# Exploring a minibinder's interface with SPCC1442.07c

The target is the ubiquitin and WLM domain-containing metalloprotease SPCC1442.07c of *Schizosaccharomyces pombe*.

Target sequence: GSIYTFNELVVLDYPHKDRALRYLERLRDDTGIKKIMDSHRWTVPLLSEMDPAEHTRHDSKTLGLNHNQGAHIELRLRTDRYDGFRDYKTVKSTLIHQLTHNVHGEHDSSFWELFRQLTKEADAADLL

Starting binder: QSIEDALAEYFRRNPDEAVEMIERMIRAIRRARRRGDPSARELVRVARRLRLAFIAATQSSPRVRRALVELIQFLSRLR

Predicted starting complex, target first:
Amino acid sequence: GSIYTFNELVVLDYPHKDRALRYLERLRDDTGIKKIMDSHRWTVPLLSEMDPAEHTRHDSKTLGLNHNQGAHIELRLRTDRYDGFRDYKTVKSTLIHQLTHNVHGEHDSSFWELFRQLTKEADAADLL
Amino acid sequence: QSIEDALAEYFRRNPDEAVEMIERMIRAIRRARRRGDPSARELVRVARRLRLAFIAATQSSPRVRRALVELIQFLSRLR
């Protein structure tokens, strides 16, 4: 397969971890995600489920993280109850957001322009 | 330059050291927890922060990547 992909998918030892793994596999194999990874020549060594107990504040949650320009991307897959899963379209959009951080570290105008472009590219690939 | 950045650069250049450090951290945490040692919580906190330092080595070292995966999964089981 293409080298522009996610090399290793990691899930945590919580209930329904097989569903969490399939969730990451669905994202890896998503036509839109594959298209933008190929187009931008991105390889991500490690795509992991974010620990549902971490990065949570009273009034906010971190939905994704990009470490070291794509070396490791984390995604919040689970709801607060740990046995439920977040909406696929929302998590996919979060992944595109994290992939945008491969190029832009700050949420400035260049970041949002690239994010919109990547979203359009992924949406277009889904229609084909 | 932060201590985490310096460690990330060191482990990028020394992937075998990164693997050894990860393994030592896991063993130290297991030992502290078996003994009921209150330092176990601090060791876990340190391990979670040091996780970031190993990430730079994962791009060029599958061995570090696998060791880091083991650490991530180990830490999640400590709840």

Every structure here, and every verdict on binding, is computed rather than measured.

## A to L at position 56, T to F at 58, I to L at 72

Problem: Binder A56 grazes target N68, T58 target P45 and A71, and I72 target L12, L46 and H72. What does reshaping them do?

Solution: Computed binding goes down. No reliable pose emerges to explain why.

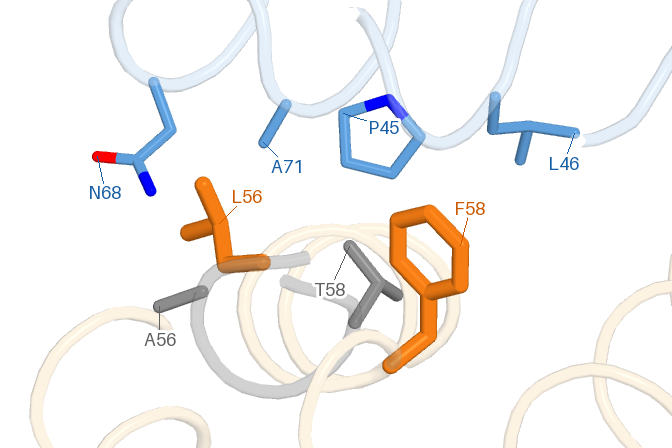
Substitutions to F58 and L56 near target P45, L46, N68 and A71, with old side chains gray, new ones orange and target residues blue. Dashes in these pictures mark polar contacts in a single prediction; only those that persist from model to model count as bonds in the text.

## R to E at position 65, R to K at 66 and 79

Problem: Binder R65 and R79 form salt bridges with target E8 and D51 respectively; R66 brushes E8. Are these arginines replaceable?

Solution: The mutant underperforms in silico. Its placement is uncertain, but glutamate may repel target E8.

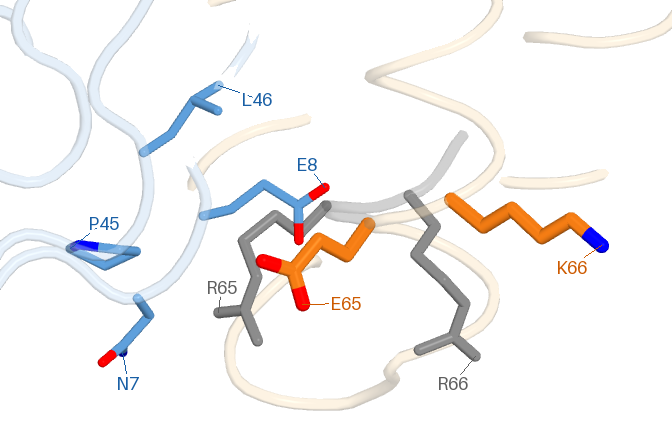
Substitutions to E65 and K66 near target E8, P45 and L46.

## I to M at position 55, T to L at 58, Q to Y at 59

Problem: Binder I55 rests against target H67, A71 and H72; Q59 meets target P45 and A71, which T58 skims. Does added bulk help?

Solution: Computed binding holds about level, so the parent stays. L58 fills in against target P45, L46, A71 and H72, and Y59 hydrogen-bonds to the target backbone, but M55 loses target A71, perhaps offsetting the gains.

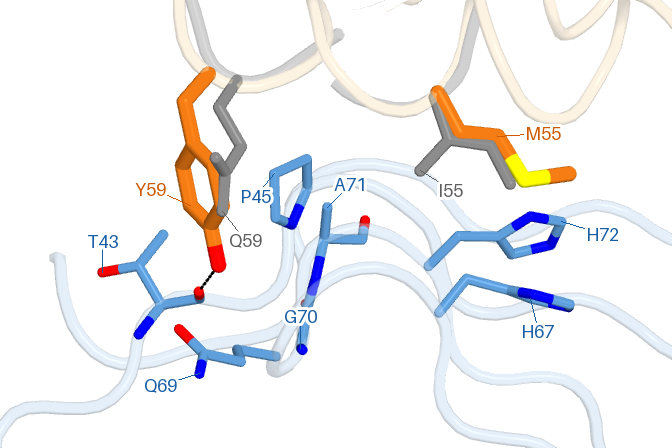
Substitutions to Y59 and M55 near target T43, P45 and H67.

## Q to R at position 59

Problem: Binder Q59 lies against target P45 and A71. How does a longer, charged residue fare in this loop?

Solution: The mutant is predicted to bind far more tightly and becomes the parent. R59 keeps target P45 and hydrogen-bonds to the backbone of target T43 and Q69. Arginine's reach and multiple donors probably suit those carbonyls.

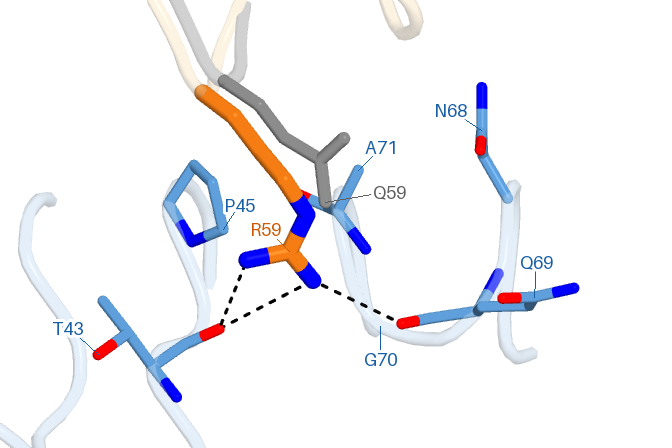
Substitution to R59 near target T43, P45 and Q69.

## R to L at position 51

Problem: Binder R51 now only brushes target H72 and E74. Would a hydrophobe serve?

Solution: Computed binding goes down sharply. L51 meets target L46 in an altered pose, suggesting that arginine helps orient the binder.

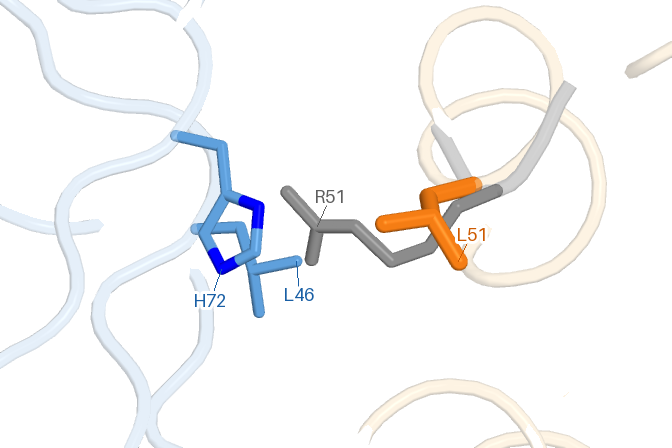
Substitution to L51 near target L46 and H72, with the old binder overlaid on the new pose.

## I to A at position 55, T to L at 58, I to L at 72

Problem: Binder I55 contacts target H67, A71 and H72, T58 meets target P45, and I72 makes glancing contacts. What if bulk is redistributed?

Solution: The mutant outperforms the parent in silico and replaces it. A55 withdraws, L58 settles against target L46, A71 and H72, and L72 also meets that histidine. The leucines plausibly cover this nonpolar patch better, though no substitution is isolated.

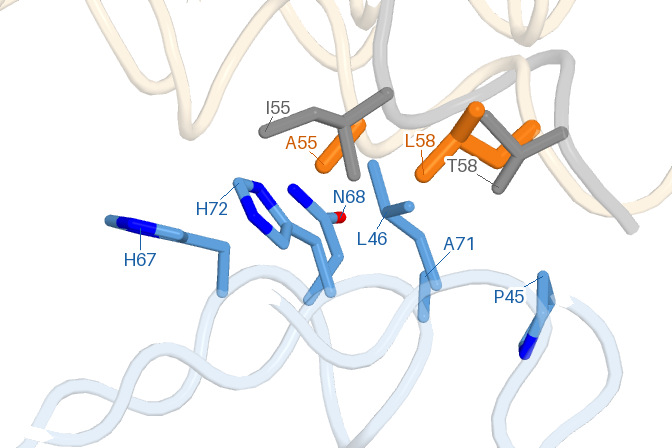
Substitutions to A55 and L58 near target L46, A71 and H72.

## L to S at position 52, V to A at 69, F to L at 74

Problem: Binder L52 contacts target H67 and N68, V69 covers target V10 and L46, and F74 has no regular partner. Can all three shrink?

Solution: Much weaker binding is predicted. S52 hydrogen-bonds to target H67, but A69 scarcely reaches target V10, so lost hydrophobic packing may contribute.

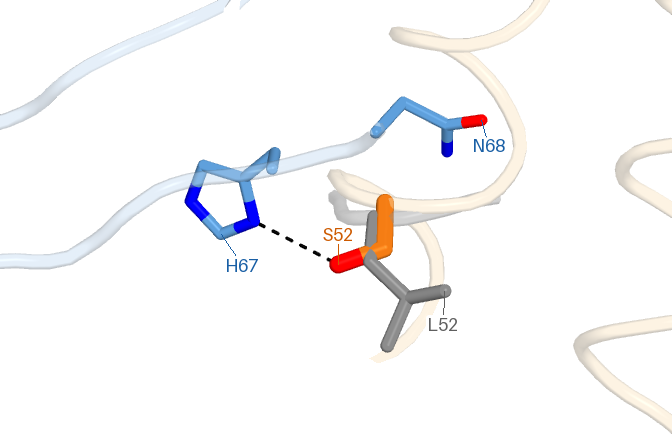
Substitution to S52 near target H67 and N68.

## L to T at position 58, R to E at 59, R to T at 65

Problem: Binder L58 covers the nonpolar patch, R59 bonds to target T43 and Q69, and R65 pairs with target E8. What happens without them?

Solution: Computed binding drops steeply, leaving no trustworthy pose. Glutamate cannot donate arginine's hydrogen bonds, one of several possible causes.

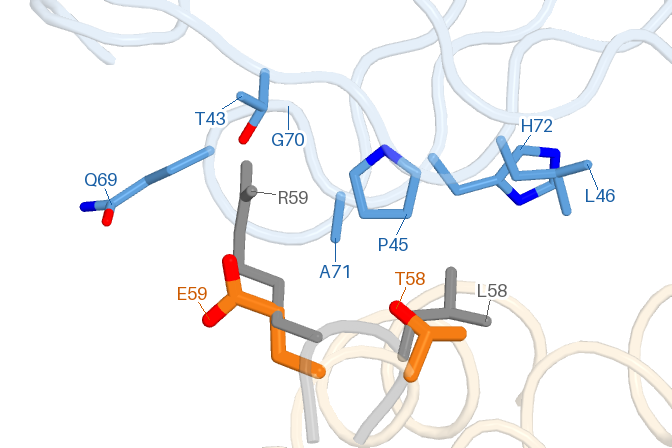
Substitutions to E59 and T58, overlaid on the parent's pose, near target T43, L46 and Q69.

## A to I at position 6, R to E at 35, L to S at 52

Problem: Of these binder residues, only L52 steadily touches the target, at H67 and N68. What should we expect?

Solution: The mutant badly underperforms in silico. S52 still meets target H67, while R59 loses hydrogen bonds to target T43 and Q69. The contacts do not reveal which substitution is responsible.

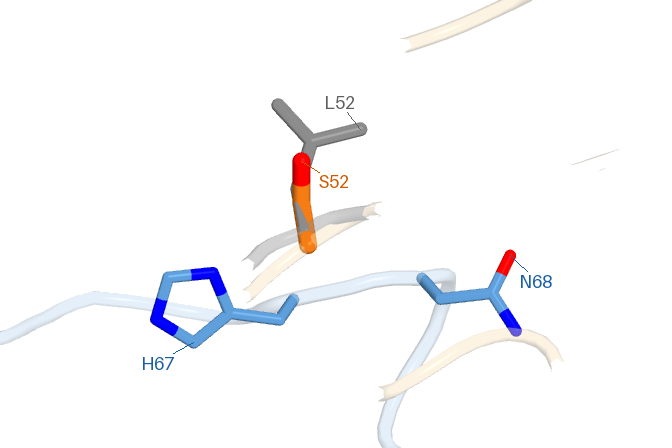
Substitution to S52 beside target H67 and N68.

## A to L at position 55, Q to P at 73, L to Q at 75

Problem: Binder Q73 contacts target V10 and the V11 backbone; A55 skims the area around target H67, and L75 target D51. Which way does binding move?

Solution: Computed binding goes far down. The pose is unresolved, but proline may disrupt the fourth helix.

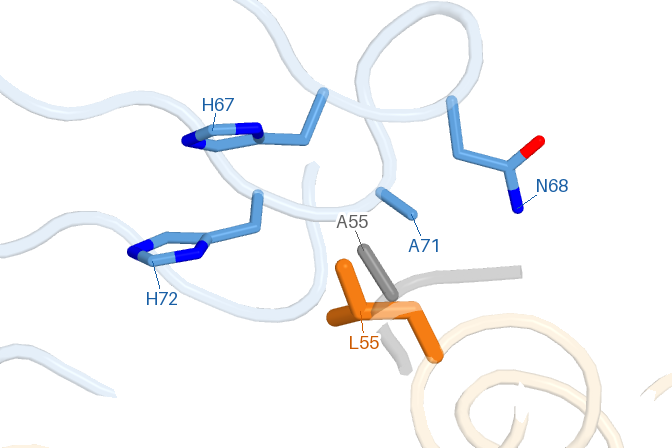
Substitution to L55 near target H67, N68, A71 and H72.

## R to A at position 51, A to Y at 55, L to I at 72

Problem: Binder R51 now bridges target E54 and E74, while L72 presses on target H72, which A55 grazes. Can a ring stand in for a charge?

Solution: The mutant is predicted to bind far more weakly, without a dependable pose. Lost salt bridges and crowding are both plausible causes.

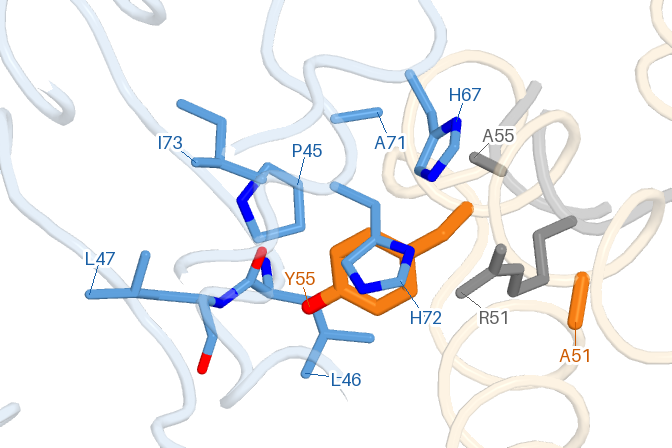
Substitutions to Y55 and A51, overlaid on the parent's pose, near target H67 and H72.

## A to G at position 55

Problem: Binder A55 lightly touches target H67, N68, A71 and H72. Does one methyl group matter?

Solution: Computed binding falls sharply. G55 loses touch with both histidines, and glycine's flexibility probably loosens the third helix.

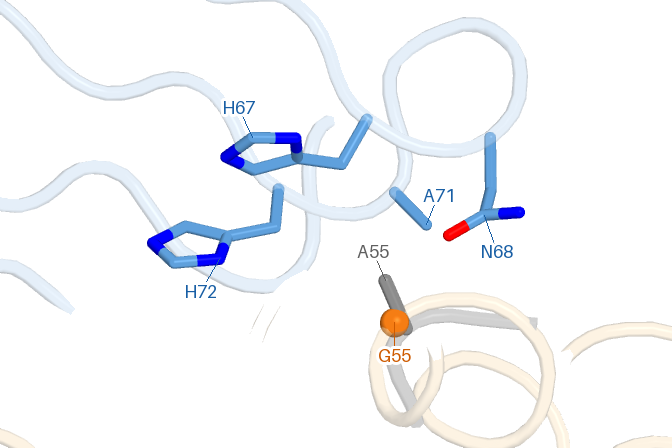
Substitution to G55 near target H67 and H72.

## R to E at position 35

Problem: Binder R35, on the second helix, has no lasting target contact. What does reversing its charge do?

Solution: Predicted binding is essentially unchanged, and the parent stays. E35 also lacks a partner, which likely explains the tolerance.

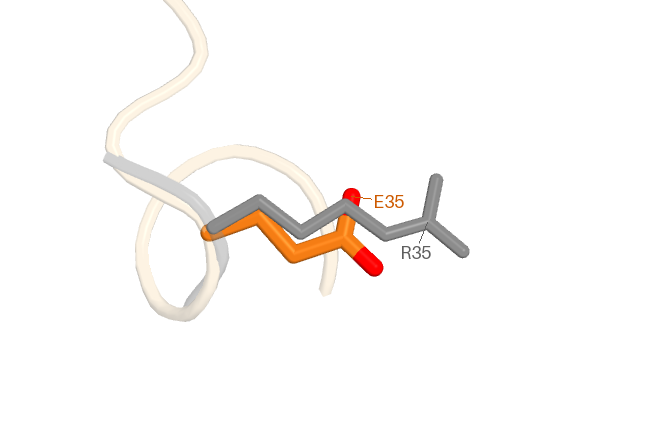
Substitution to E35, with no target residue close enough to draw.

## A to M at position 8, A to V at 56, L to G at 58

Problem: Binder A8 has no steady partner, A56 brushes target N68, and L58 covers target L46, A71 and H72. How does this trade fare?

Solution: It heavily underperforms in silico and cannot be placed reliably. Glycine may cost both packing and helix stability.

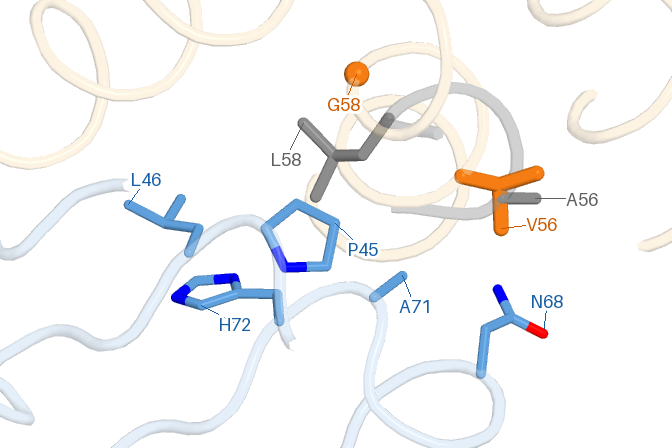
Substitutions to G58 and V56 near target L46, N68 and H72.

## A to S at position 8, L to S at 52, E to R at 70

Problem: Binder L52 meets target H67 and N68; A8 and E70 lack steady contacts. What does greater polarity bring?

Solution: Computed binding goes up, making this the parent. S8 hydrogen-bonds to target N68, S52 keeps the backbone bond to it, and R70 stays free. Since S52 also appears in two losing mutants, its companions probably matter.

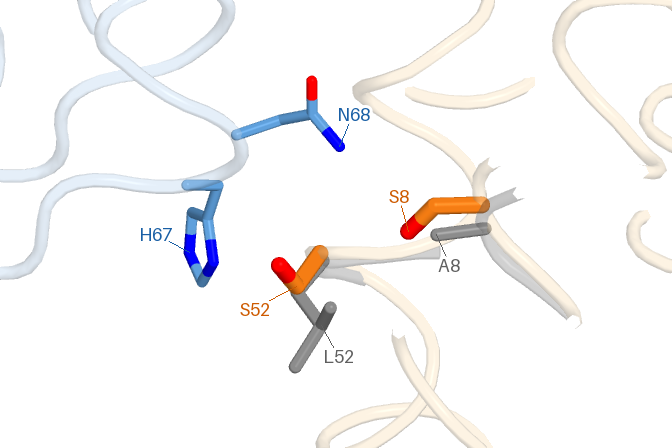
Substitutions to S52 and S8 near target H67 and N68.

## S to N at position 8, S to D at 52, A to S at 56

Problem: Binder S8 and S52 bond to target N68, which A56 skims. Will other polar residues do?

Solution: Far weaker binding is predicted, although N8 bonds to target N68 and D52 to target H67. Binder R51 leaves that histidine, but the contacts offer no clear explanation.

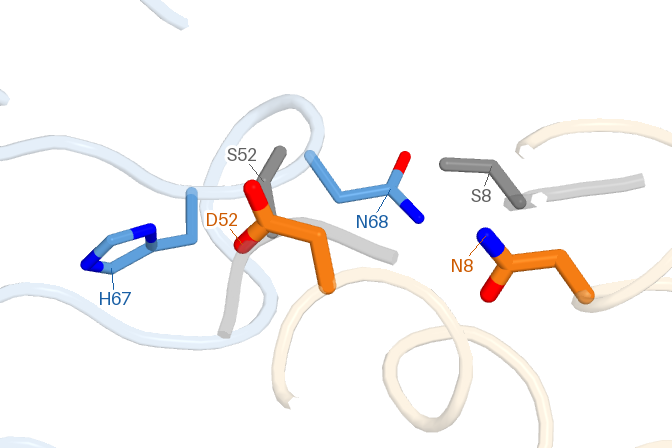
Substitutions to D52 and N8 near target H67 and N68.

## R to F at position 12, A to M at 56, V to T at 69

Problem: Binder R12 and A56 graze target N68; V69 covers target V10 and L46. What follows?

Solution: Computed binding goes down. M56 leans on target N68, but F12 finds no partner and T69 loses target L46. Threonine may be too polar there.

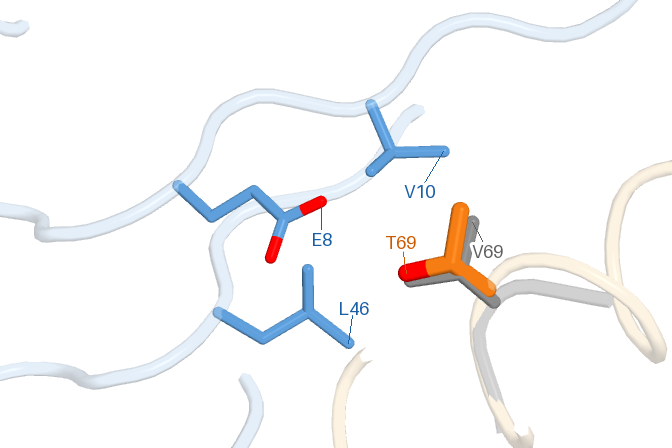
Substitution to T69 near target E8, V10 and L46.

## R to I at position 65, L to F at 72, R to G at 79

Problem: Binder R65 pairs with target E8, L72 meets target H72, and R79 is now unengaged. Can packing replace charge?

Solution: The mutant greatly underperforms in silico. I65 touches target E8 without a salt bridge, and F72 leaves target H72 for L12, S48 and E49. Either change could be costly.

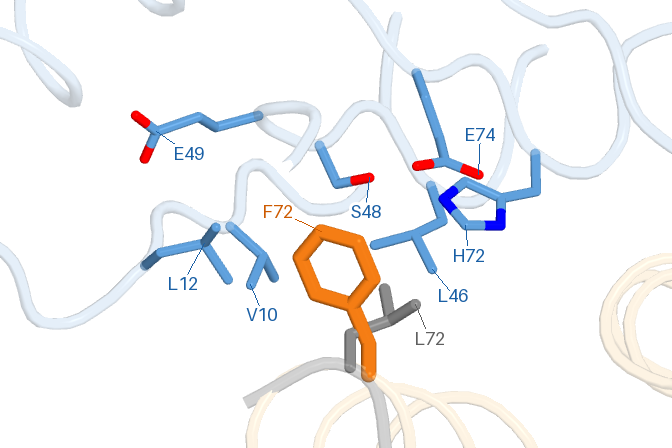
Substitution to F72 near target L12, S48, E49 and H72.

## S to L at position 52, A to F at 55, L to I at 75

Problem: Binder S52 bonds to target N68, A55 now rests on target H67, and L75 brushes target D51. How do these hydrophobes fare?

Solution: Computed binding drops far below the parent's. No convincing pose emerges, though phenylalanine may crowd target H67.

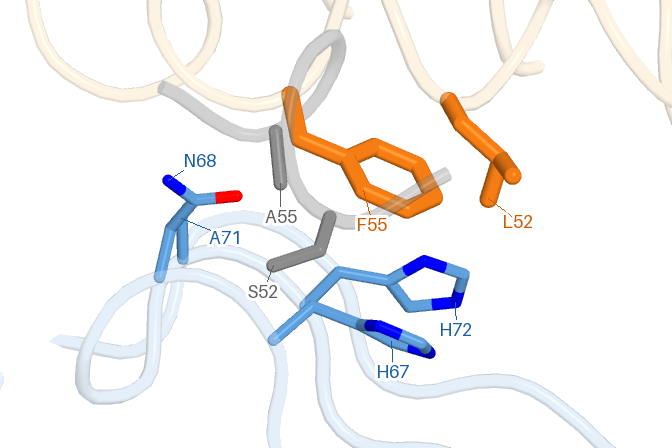
Substitutions to F55 and L52 near target H67, N68 and H72.

## What this target wants

The best design carries S8, S52, A55, L58, R59, R70 and L72, and is predicted to bind far more tightly than the start, with a confidently modelled interface.

Final binder: QSIEDALSEYFRRNPDEAVEMIERMIRAIRRARRRGDPSARELVRVARRLRSAFAAALRSSPRVRRALVRLLQFLSRLR

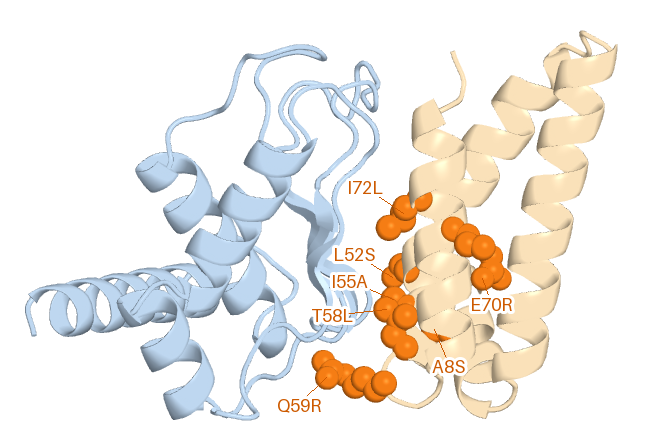
The final complex, with the target pale blue, the binder pale orange and changed side chains as orange spheres.

The predictions favor arginine at binder position 59, donating hydrogen bonds to the backbone of target T43 and Q69; this is the only gain traced to a single substitution. They also favor aliphatic L58, L68, V69 and L72 across target V10, P45, L46, A71 and H72. Around that patch, binder arginines 48, 51, 65 and 77 pair with acidic target residues.

Alanine suits binder position 55, although isoleucine and methionine are accommodated in earlier designs. Serines at 8 and 52 suit target N68, at least in combination with R70.

The predictions argue against glycine at binder position 55 and leucine at 51. Less firmly, because the evidence comes from combined substitutions, they disfavor aromatic rings at 55 or 72, shrinking L58 or V69, removing R65's charge, and proline within the fourth helix.